# Mutating a nanobody against flagellar protein FlbD

The target was the flagellar protein FlbD from Lachnospiraceae.

Target sequence: MIMLTKLNDEKIILNCEQVEAVEFIPEAKVIMMNGKFYIVKESGEEIIEKTIEYNGKIRSYVNK

Starting nanobody, numbered sequentially along its chain: DVQLQESGGGLVQAGGSLRLSCAASGSTSDIQLMGWWRQAPGKEREFVARIDSGGSTRLADSVKGRFTISIDSAENTLALQMNRLKPEDTAVYYCFAVGPRNYWGQGTQVTVSS

In silico complex, binder last:
């Protein structure tokens, strides 16, 4: 799960395992596997970093 | 589907002004963002300006203070007001819209002579 910010400053939490693609137009358009999409303020790098941080926390917990 | 039709391009002297328009037709209810990209000869398309459904705008740094983007809700048209034009603004200008799909117009030529 990652928290992103829509263009109107509303926060959303997305299941990062259900993200199909991210397009840039110029903002990031996050396309979900169910066909929904969100245009967010975060950069592609920020989305990747948040996904890595979330997955790293999960794996750290499981390995303990 | 959405169809986009640009108009208002042409030849103008440096320092002059042009106003581009883009008419959107079809299933426009799911469009969240509209705007303009441009492509100069031998270059890749570059972002110019966009406006979202709440009226919030973003412009490329190269055009800030010179260009203004707006929507005319009475005519359901997107507009780009281009002031203090420079030869470097010469390009094909494309209207674009973002919904479930990304939609592009056919482009309109803007030529700025020195």
């Amino acid at each position: 799960m990652i928290m992103l910010t829509k263009l109107n400053d509303e926060k959303i939490i997305l299941n990062c395992e259900q993200v199909e693609a991210v397009e840039f137009i110029p903002e990031a358009k996050v396309i979900m596997m169910n066909g929904k999409f969100y245009i967010v303020k975060e950069s592609g790098e920020e989305i990747i970093e948040k996904t890595i941080e979330y997955n790293g926390k999960i794996r750290s917990y499981v390995n303990k | 589907d959405v169809q986009l039709q640009e108009s208002g391009g042409g030849l103008v002297q440096a320092g002059g002004s042009l106003r581009l328009s883009c008419a959107a037709s079809g299933s426009t209810s799911d469009i969240q963002l509209m705007g303009w990209w441009r492509q100069a000869p031998g270059k890749e398309r570059e972002f110019v300006a966009r406006i979202d459904s709440g009226g919030s705008t973003r412009l490329a740094d190269s055009v800030k203070g010179r260009f203004t983007i707006s929507i005319d809700s009475a005519e359901n048209t997107l507009a780009l007001q281009m002031n203090r034009l420079k030869p470097e603004d010469t390009a094909v200008y494309y209207c674009f819209a973002v919904g479930p799909r990304n939609y592009w117009g056919q482009g309109t030529q803007v030529t700025v002579s020195s």

All structures and binding outcomes described here were predicted by computation rather than measured.

1. With P100R, the nanobody's predicted association with the target seemed to hold. In the binder's CDR3 loop, P100 had made a backbone hydrogen bond to target K29 and rested against target F37. Arginine kept the bond, which needs no particular side chain, and lay against target G35 instead. The exchange brought no clear gain, so the starting design was retained.

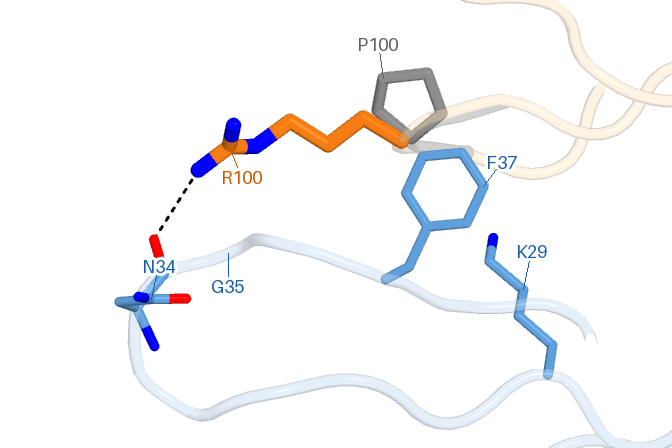
P100R near target K29, G35 and F37, with the old side chain in gray, the new one in orange and target residues in blue. Each close-up shows one of several predicted models, with close polar atoms joined by dashes; the text goes by what most predictions agree on, which may be fewer bonds.

2. The model estimated that L33E/D52P/N102L greatly diminished binding. Originally, L33 in CDR1 had contacted target I39, D52 in CDR2 had grazed target L7, and N102 in CDR3 had hydrogen bonded to target E23 and K29. The mutant could not be placed reliably on the target. A charge beside a hydrophobic residue, a constrained backbone or lost hydrogen bonds could each have contributed.

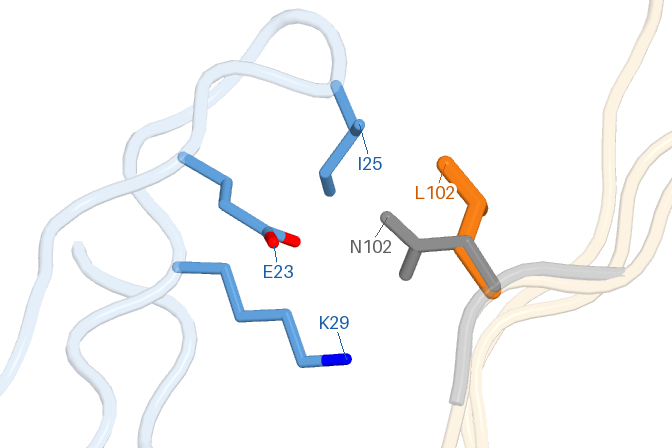
N102L near target E23, I25 and K29, with the mutant overlaid on the earlier design's pose.

3. Given R58T, the model expected weaker binding. R58 in CDR2 had lain against target P26 and formed a salt bridge with target E27. With threonine, no dependable binding arrangement emerged. Its short, uncharged side chain probably could not replace arginine's reach or its attraction to the glutamate.

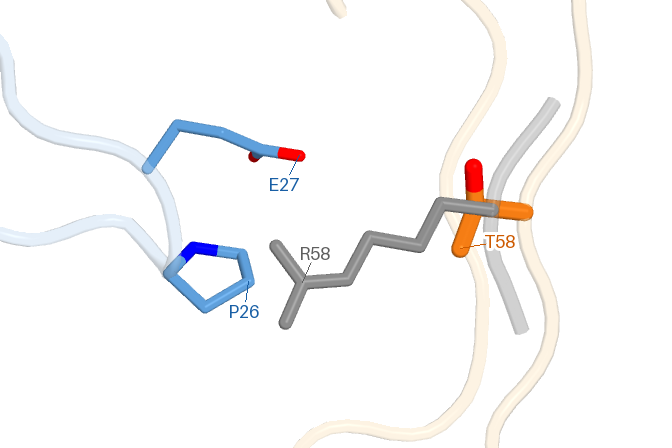
R58T beside target P26 and E27.

4. The L33M/D52Y/P100L mutant was compared with the starting design, and its predicted binding was judged better. The flexible M33 kept leucine's contact with target I39 and also reached I25. Where aspartate had only brushed target L7, Y52 settled against L7, N8 and I39. L100 preserved proline's contacts with target K29 and F37. Fuller coverage of hydrophobic surface was a plausible explanation, although no single mutation could be credited. All three were carried forward.

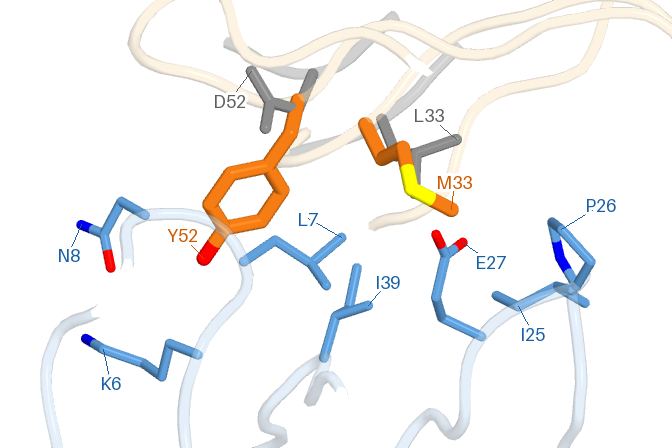
L33M and D52Y among target L7, N8, I25 and I39.

5. The G99A substitution was predicted to enhance affinity for the target. This CDR3 position made a backbone hydrogen bond to target K29 both before and after, so the contacts did not explain the gain. Alanine allows fewer backbone conformations than glycine and may have steadied the loop in its binding shape. G99A joined the best design so far.

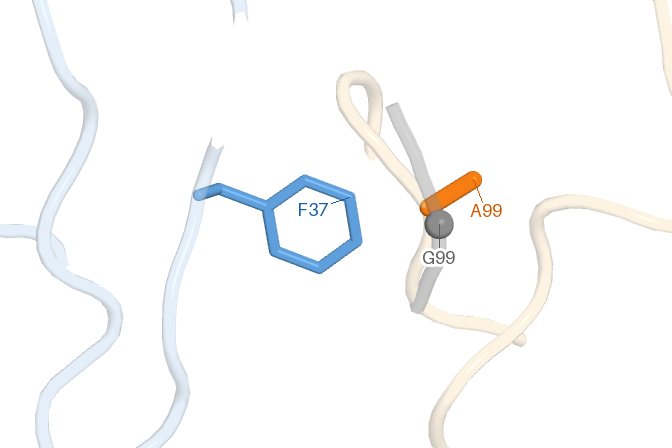
G99A near target F37.

6. One would have expected the A99Y mutant, on the model's evidence, to bind far more weakly than the best design so far. A99 had hydrogen bonded to target K29 through its backbone, but tyrosine left the whole placement uncertain. A large aromatic ring may not have fitted this part of the loop.

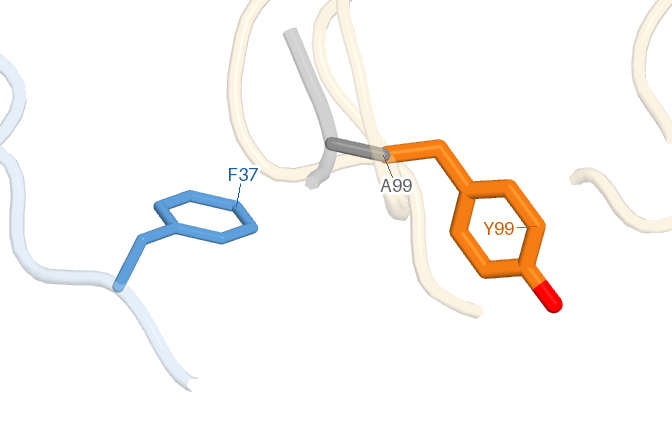
A99Y shown with target F37.

7. With A99L, the modelled association seemed to deteriorate. Leucine retained the backbone hydrogen bond to target K29 and gained no new contact. As with tyrosine, extra bulk may have been awkward to accommodate, although the penalty was milder. Alanine stayed.

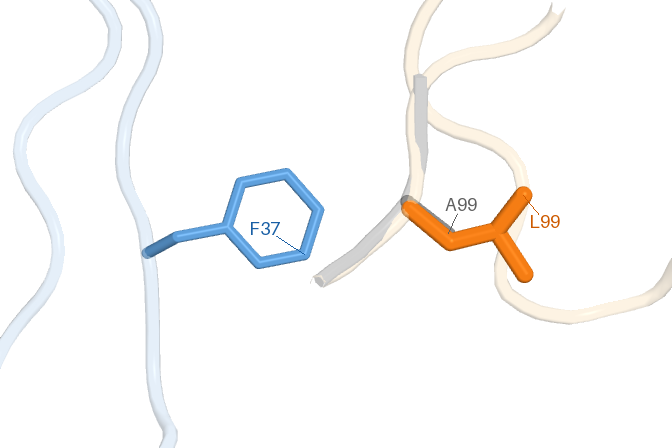
A99L alongside target F37.

8. The model estimated that R50N/L100F/N102D sharply diminished binding. R50 in CDR2 had formed a salt bridge with target E27, L100 had contacted target K29 and F37, and N102 had hydrogen bonded to target E23 and K29. No reliable complex was found for the mutant. Removing a positive charge and adding a negative one near target glutamates could have been unfavorable, but the individual effects could not be separated.

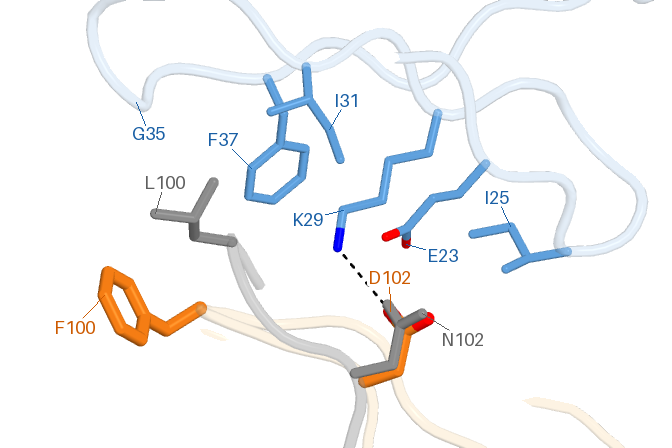
N102D and L100F near target E23, K29, I31 and F37.

9. Given L100Y, the model expected essentially unaltered binding. Tyrosine kept the backbone bond to target K29 and the contact with F37, and its ring also lay against target I31 and G35. Touching more of the target thus brought no predicted benefit. Together with P100R, this suggested a position tolerant of quite different side chains. Leucine was retained.

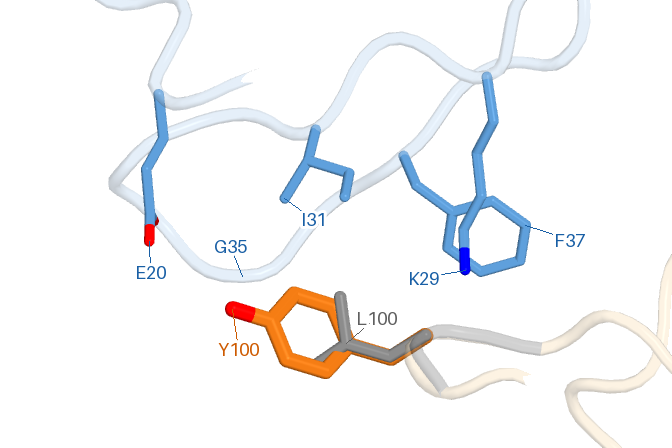
L100Y among target K29, I31, G35 and F37.

10. The Y52W mutant was weighed against the best design so far, and its computed binding was judged worse. Tryptophan still met target L7 and N8 but no longer touched I39. Elsewhere, binder Q32 lost its hydrogen bond to the backbone of target F37, and binder V98 lost contact with target I39. The larger ring may have shifted how the nanobody sat, disturbing residues in other loops.

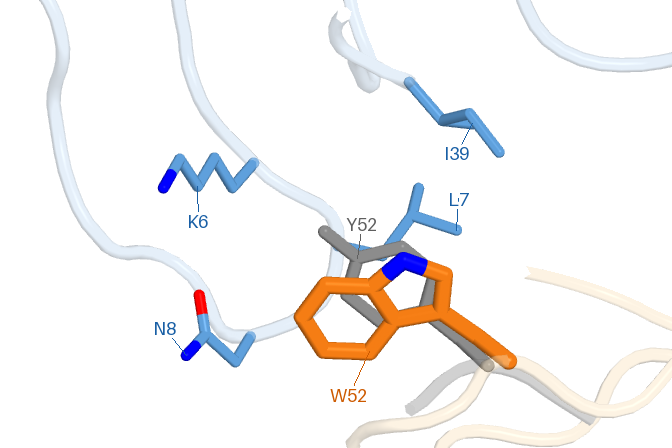
Y52W beside target K6, L7, N8 and I39.

11. The R50L/Y52T/F96L substitutions were predicted to reduce affinity severely. Beforehand, R50 had paired with target E27, Y52 had covered target L7, N8 and I39, and F96 in CDR3 had only skimmed target I25. The mutant had no trustworthy placement. Losing the charge at 50 and the ring at 52 offered plausible causes, though neither was isolated here.

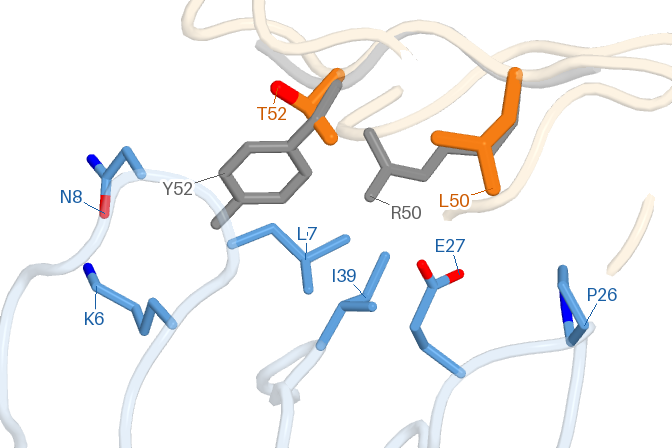
Y52T and R50L near target L7, N8, E27 and I39, superimposed on the earlier design's pose.

12. The A99V mutant was expected to bind much more weakly than the best design so far. The model could not position it with confidence, leaving the fate of the backbone bond to target K29 unknown. Valine is smaller than leucine yet fared worse, so size alone was not the explanation. Its branching right beside the backbone may have conflicted with the loop's shape.

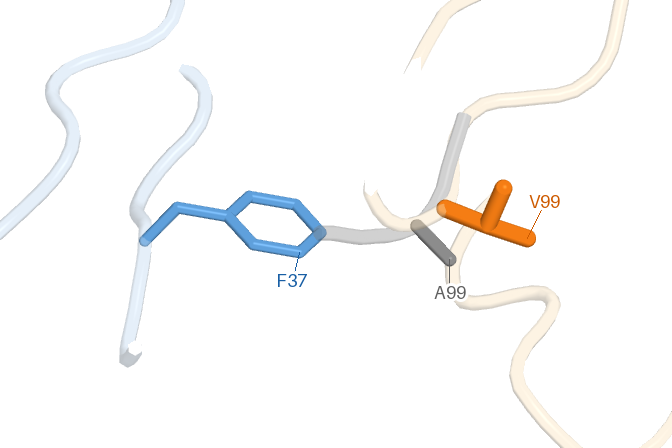
A99V near target F37.

13. With R50H/V98G/L100F, the predicted association seemed to deteriorate greatly. V98 in CDR3 had nestled against target I25, K29 and I39, while R50 had engaged target E27 and L100 had met target K29 and F37. No convincing complex emerged afterward. Glycine offers no side chain for packing, and histidine is shorter than arginine and usually neutral, so more than one mutation could have been responsible.

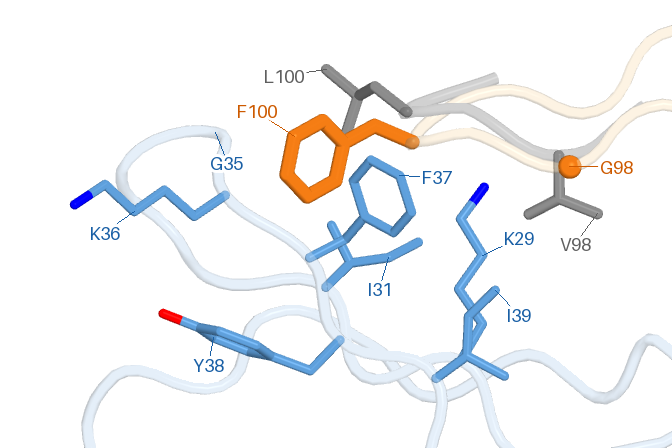
L100F and V98G near target K29, G35, F37 and I39, overlaid on the earlier design's pose.

14. The model estimated that N102P greatly diminished binding. Asparagine's amide can both donate and accept hydrogen bonds, which had suited the pairing with target E23 and K29. The proline mutant could not be placed reliably. Proline lacks that amide and also restricts the backbone, so either lost bonds or a distorted CDR3 might have caused the decline.

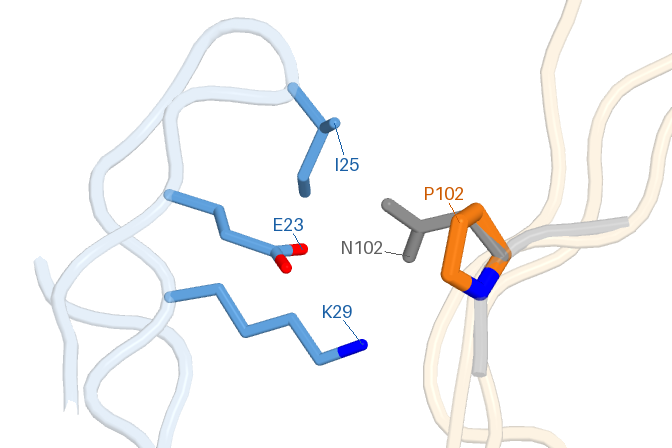
N102P beside target E23, I25 and K29, superimposed on the earlier design's pose.

15. Given R50Y, the model expected binding to stay about the same. The salt bridge to target E27 gave way to a hydrogen bond with that residue, and the ring leaned on target L7 and E27. A positive charge at 50 therefore appeared dispensable when other interactions compensated. With no clear gain, arginine stayed.

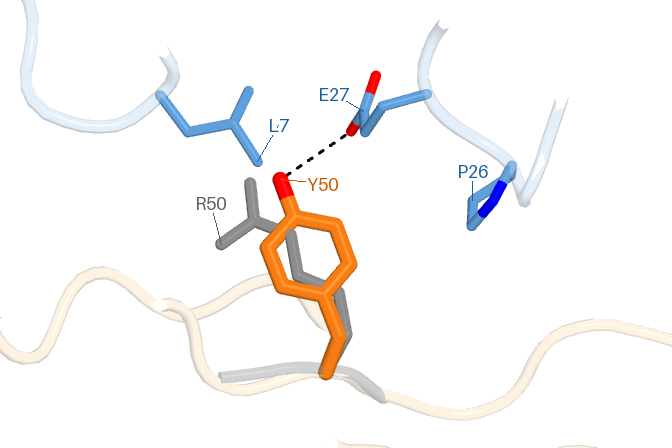
R50Y near target L7, P26 and E27.

16. The R50S/S56N/R101L mutant was compared with the best design so far, and its predicted binding was judged far worse. R50 had formed its salt bridge with target E27, whereas S56 in CDR2 and R101 in CDR3 had made only glancing contact with target L7 and K29, respectively. The mutant's placement was uncertain. Serine may have been too short to reach E27 as arginine and tyrosine had, but the other mutations could also have mattered.

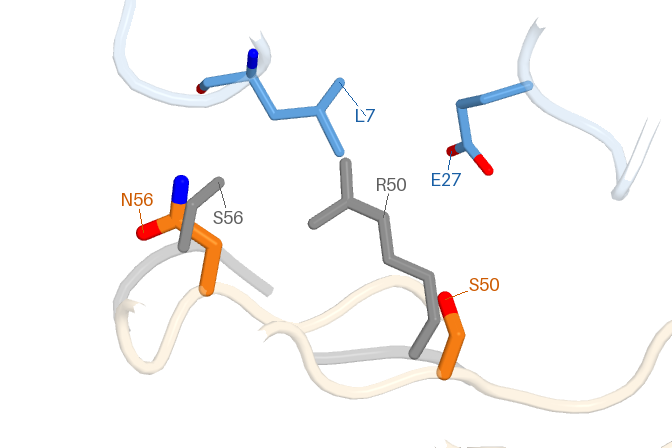
R50S and S56N beside target L7 and E27.

17. The Y52F substitution was predicted to reduce affinity sharply. Phenylalanine touched target L7, N8 and I39 just as tyrosine had, so the contacts did not account for the loss. The two residues differ only by a hydroxyl group, which apparently mattered to the prediction, although no hydrogen bond to the target had been identified for it.

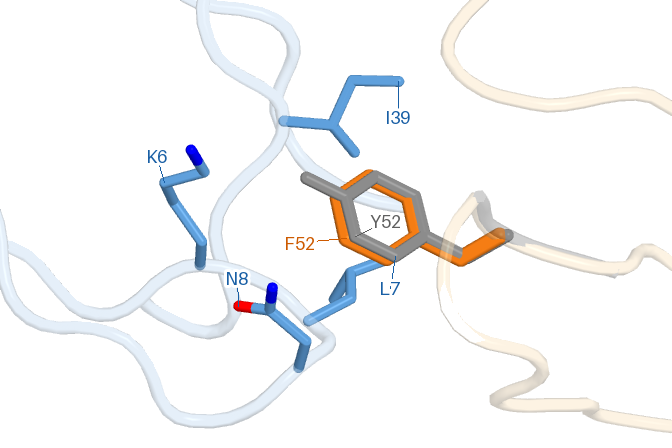
Y52F among target K6, L7, N8 and I39.

18. The F96I mutant was expected to bind more tightly than the best design so far. Phenylalanine had scarcely reached target I25, and isoleucine made no persistent contact with the target, so direct contacts did not explain the improvement. The smaller residue may have helped neighboring binder side chains settle. F96I was carried forward.

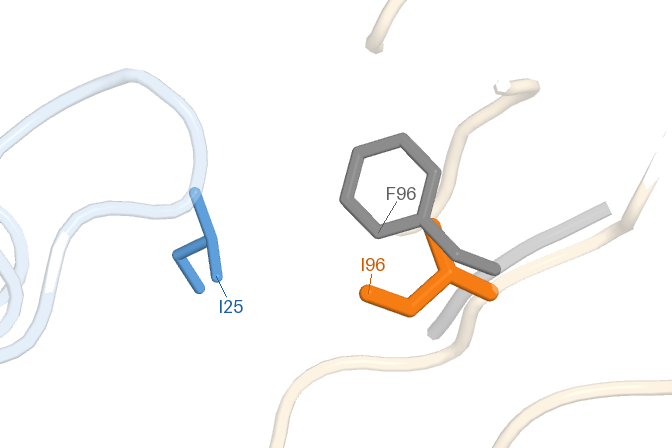
F96I near target I25.

19. With V98L, the modelled association seemed to deteriorate severely. Leucine kept valine's contacts with target I25 and I39 but lost the one with K29, and binder M33 no longer touched target I25. The longer side chain probably disturbed a closely fitted hydrophobic cluster, despite its similar chemistry. Valine was retained.

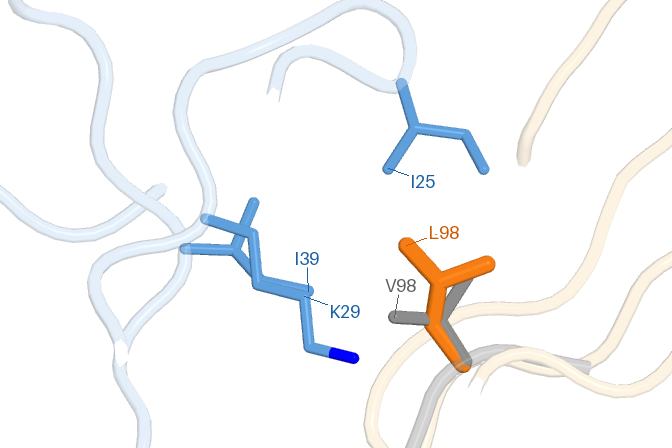
V98L among target I25, K29 and I39.

The best design overall was mutant 18, carrying L33M/D52Y/F96I/G99A/P100L. It was predicted to bind far better than the starting nanobody, with moderate confidence in the modelled interface.

Final sequence: DVQLQESGGGLVQAGGSLRLSCAASGSTSDIQMMGWWRQAPGKEREFVARIYSGGSTRLADSVKGRFTISIDSAENTLALQMNRLKPEDTAVYYCIAVALRNYWGQGTQVTVSS

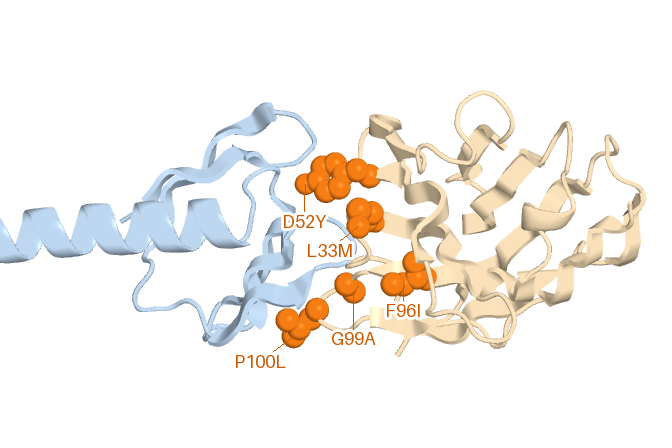
The whole final complex, with the target in pale blue, the binder in pale orange and side chains that differ from the start as orange spheres.

The predictions favored a binder that covered the target's hydrophobic surface with closely fitting side chains. Binder M33 and V98 shared target I25 and I39, while binder Y52 spanned target L7, N8 and I39 and was preferred to both phenylalanine and tryptophan. Binder Q32 met target F37, and framework residues W37 and F47 together covered target I25 and P26, although these three positions were never varied.

The favored polar contacts centered on target E27, E23 and K29. E27 was served by arginine at binder position 58 and by arginine or tyrosine at 50. Binder N102 bridged E23 and K29, with backbone hydrogen bonds from positions 99 and 100 also holding K29. Alanine was the best residue tried at 99, position 100 tolerated variety, and isoleucine was preferred to phenylalanine at 96.

The predictions argued against side chains larger than alanine at 99, leucine at 98, threonine at 58 and proline at 102. Shorter side chains at 50 also looked unfavorable, though they were only tried alongside other mutations.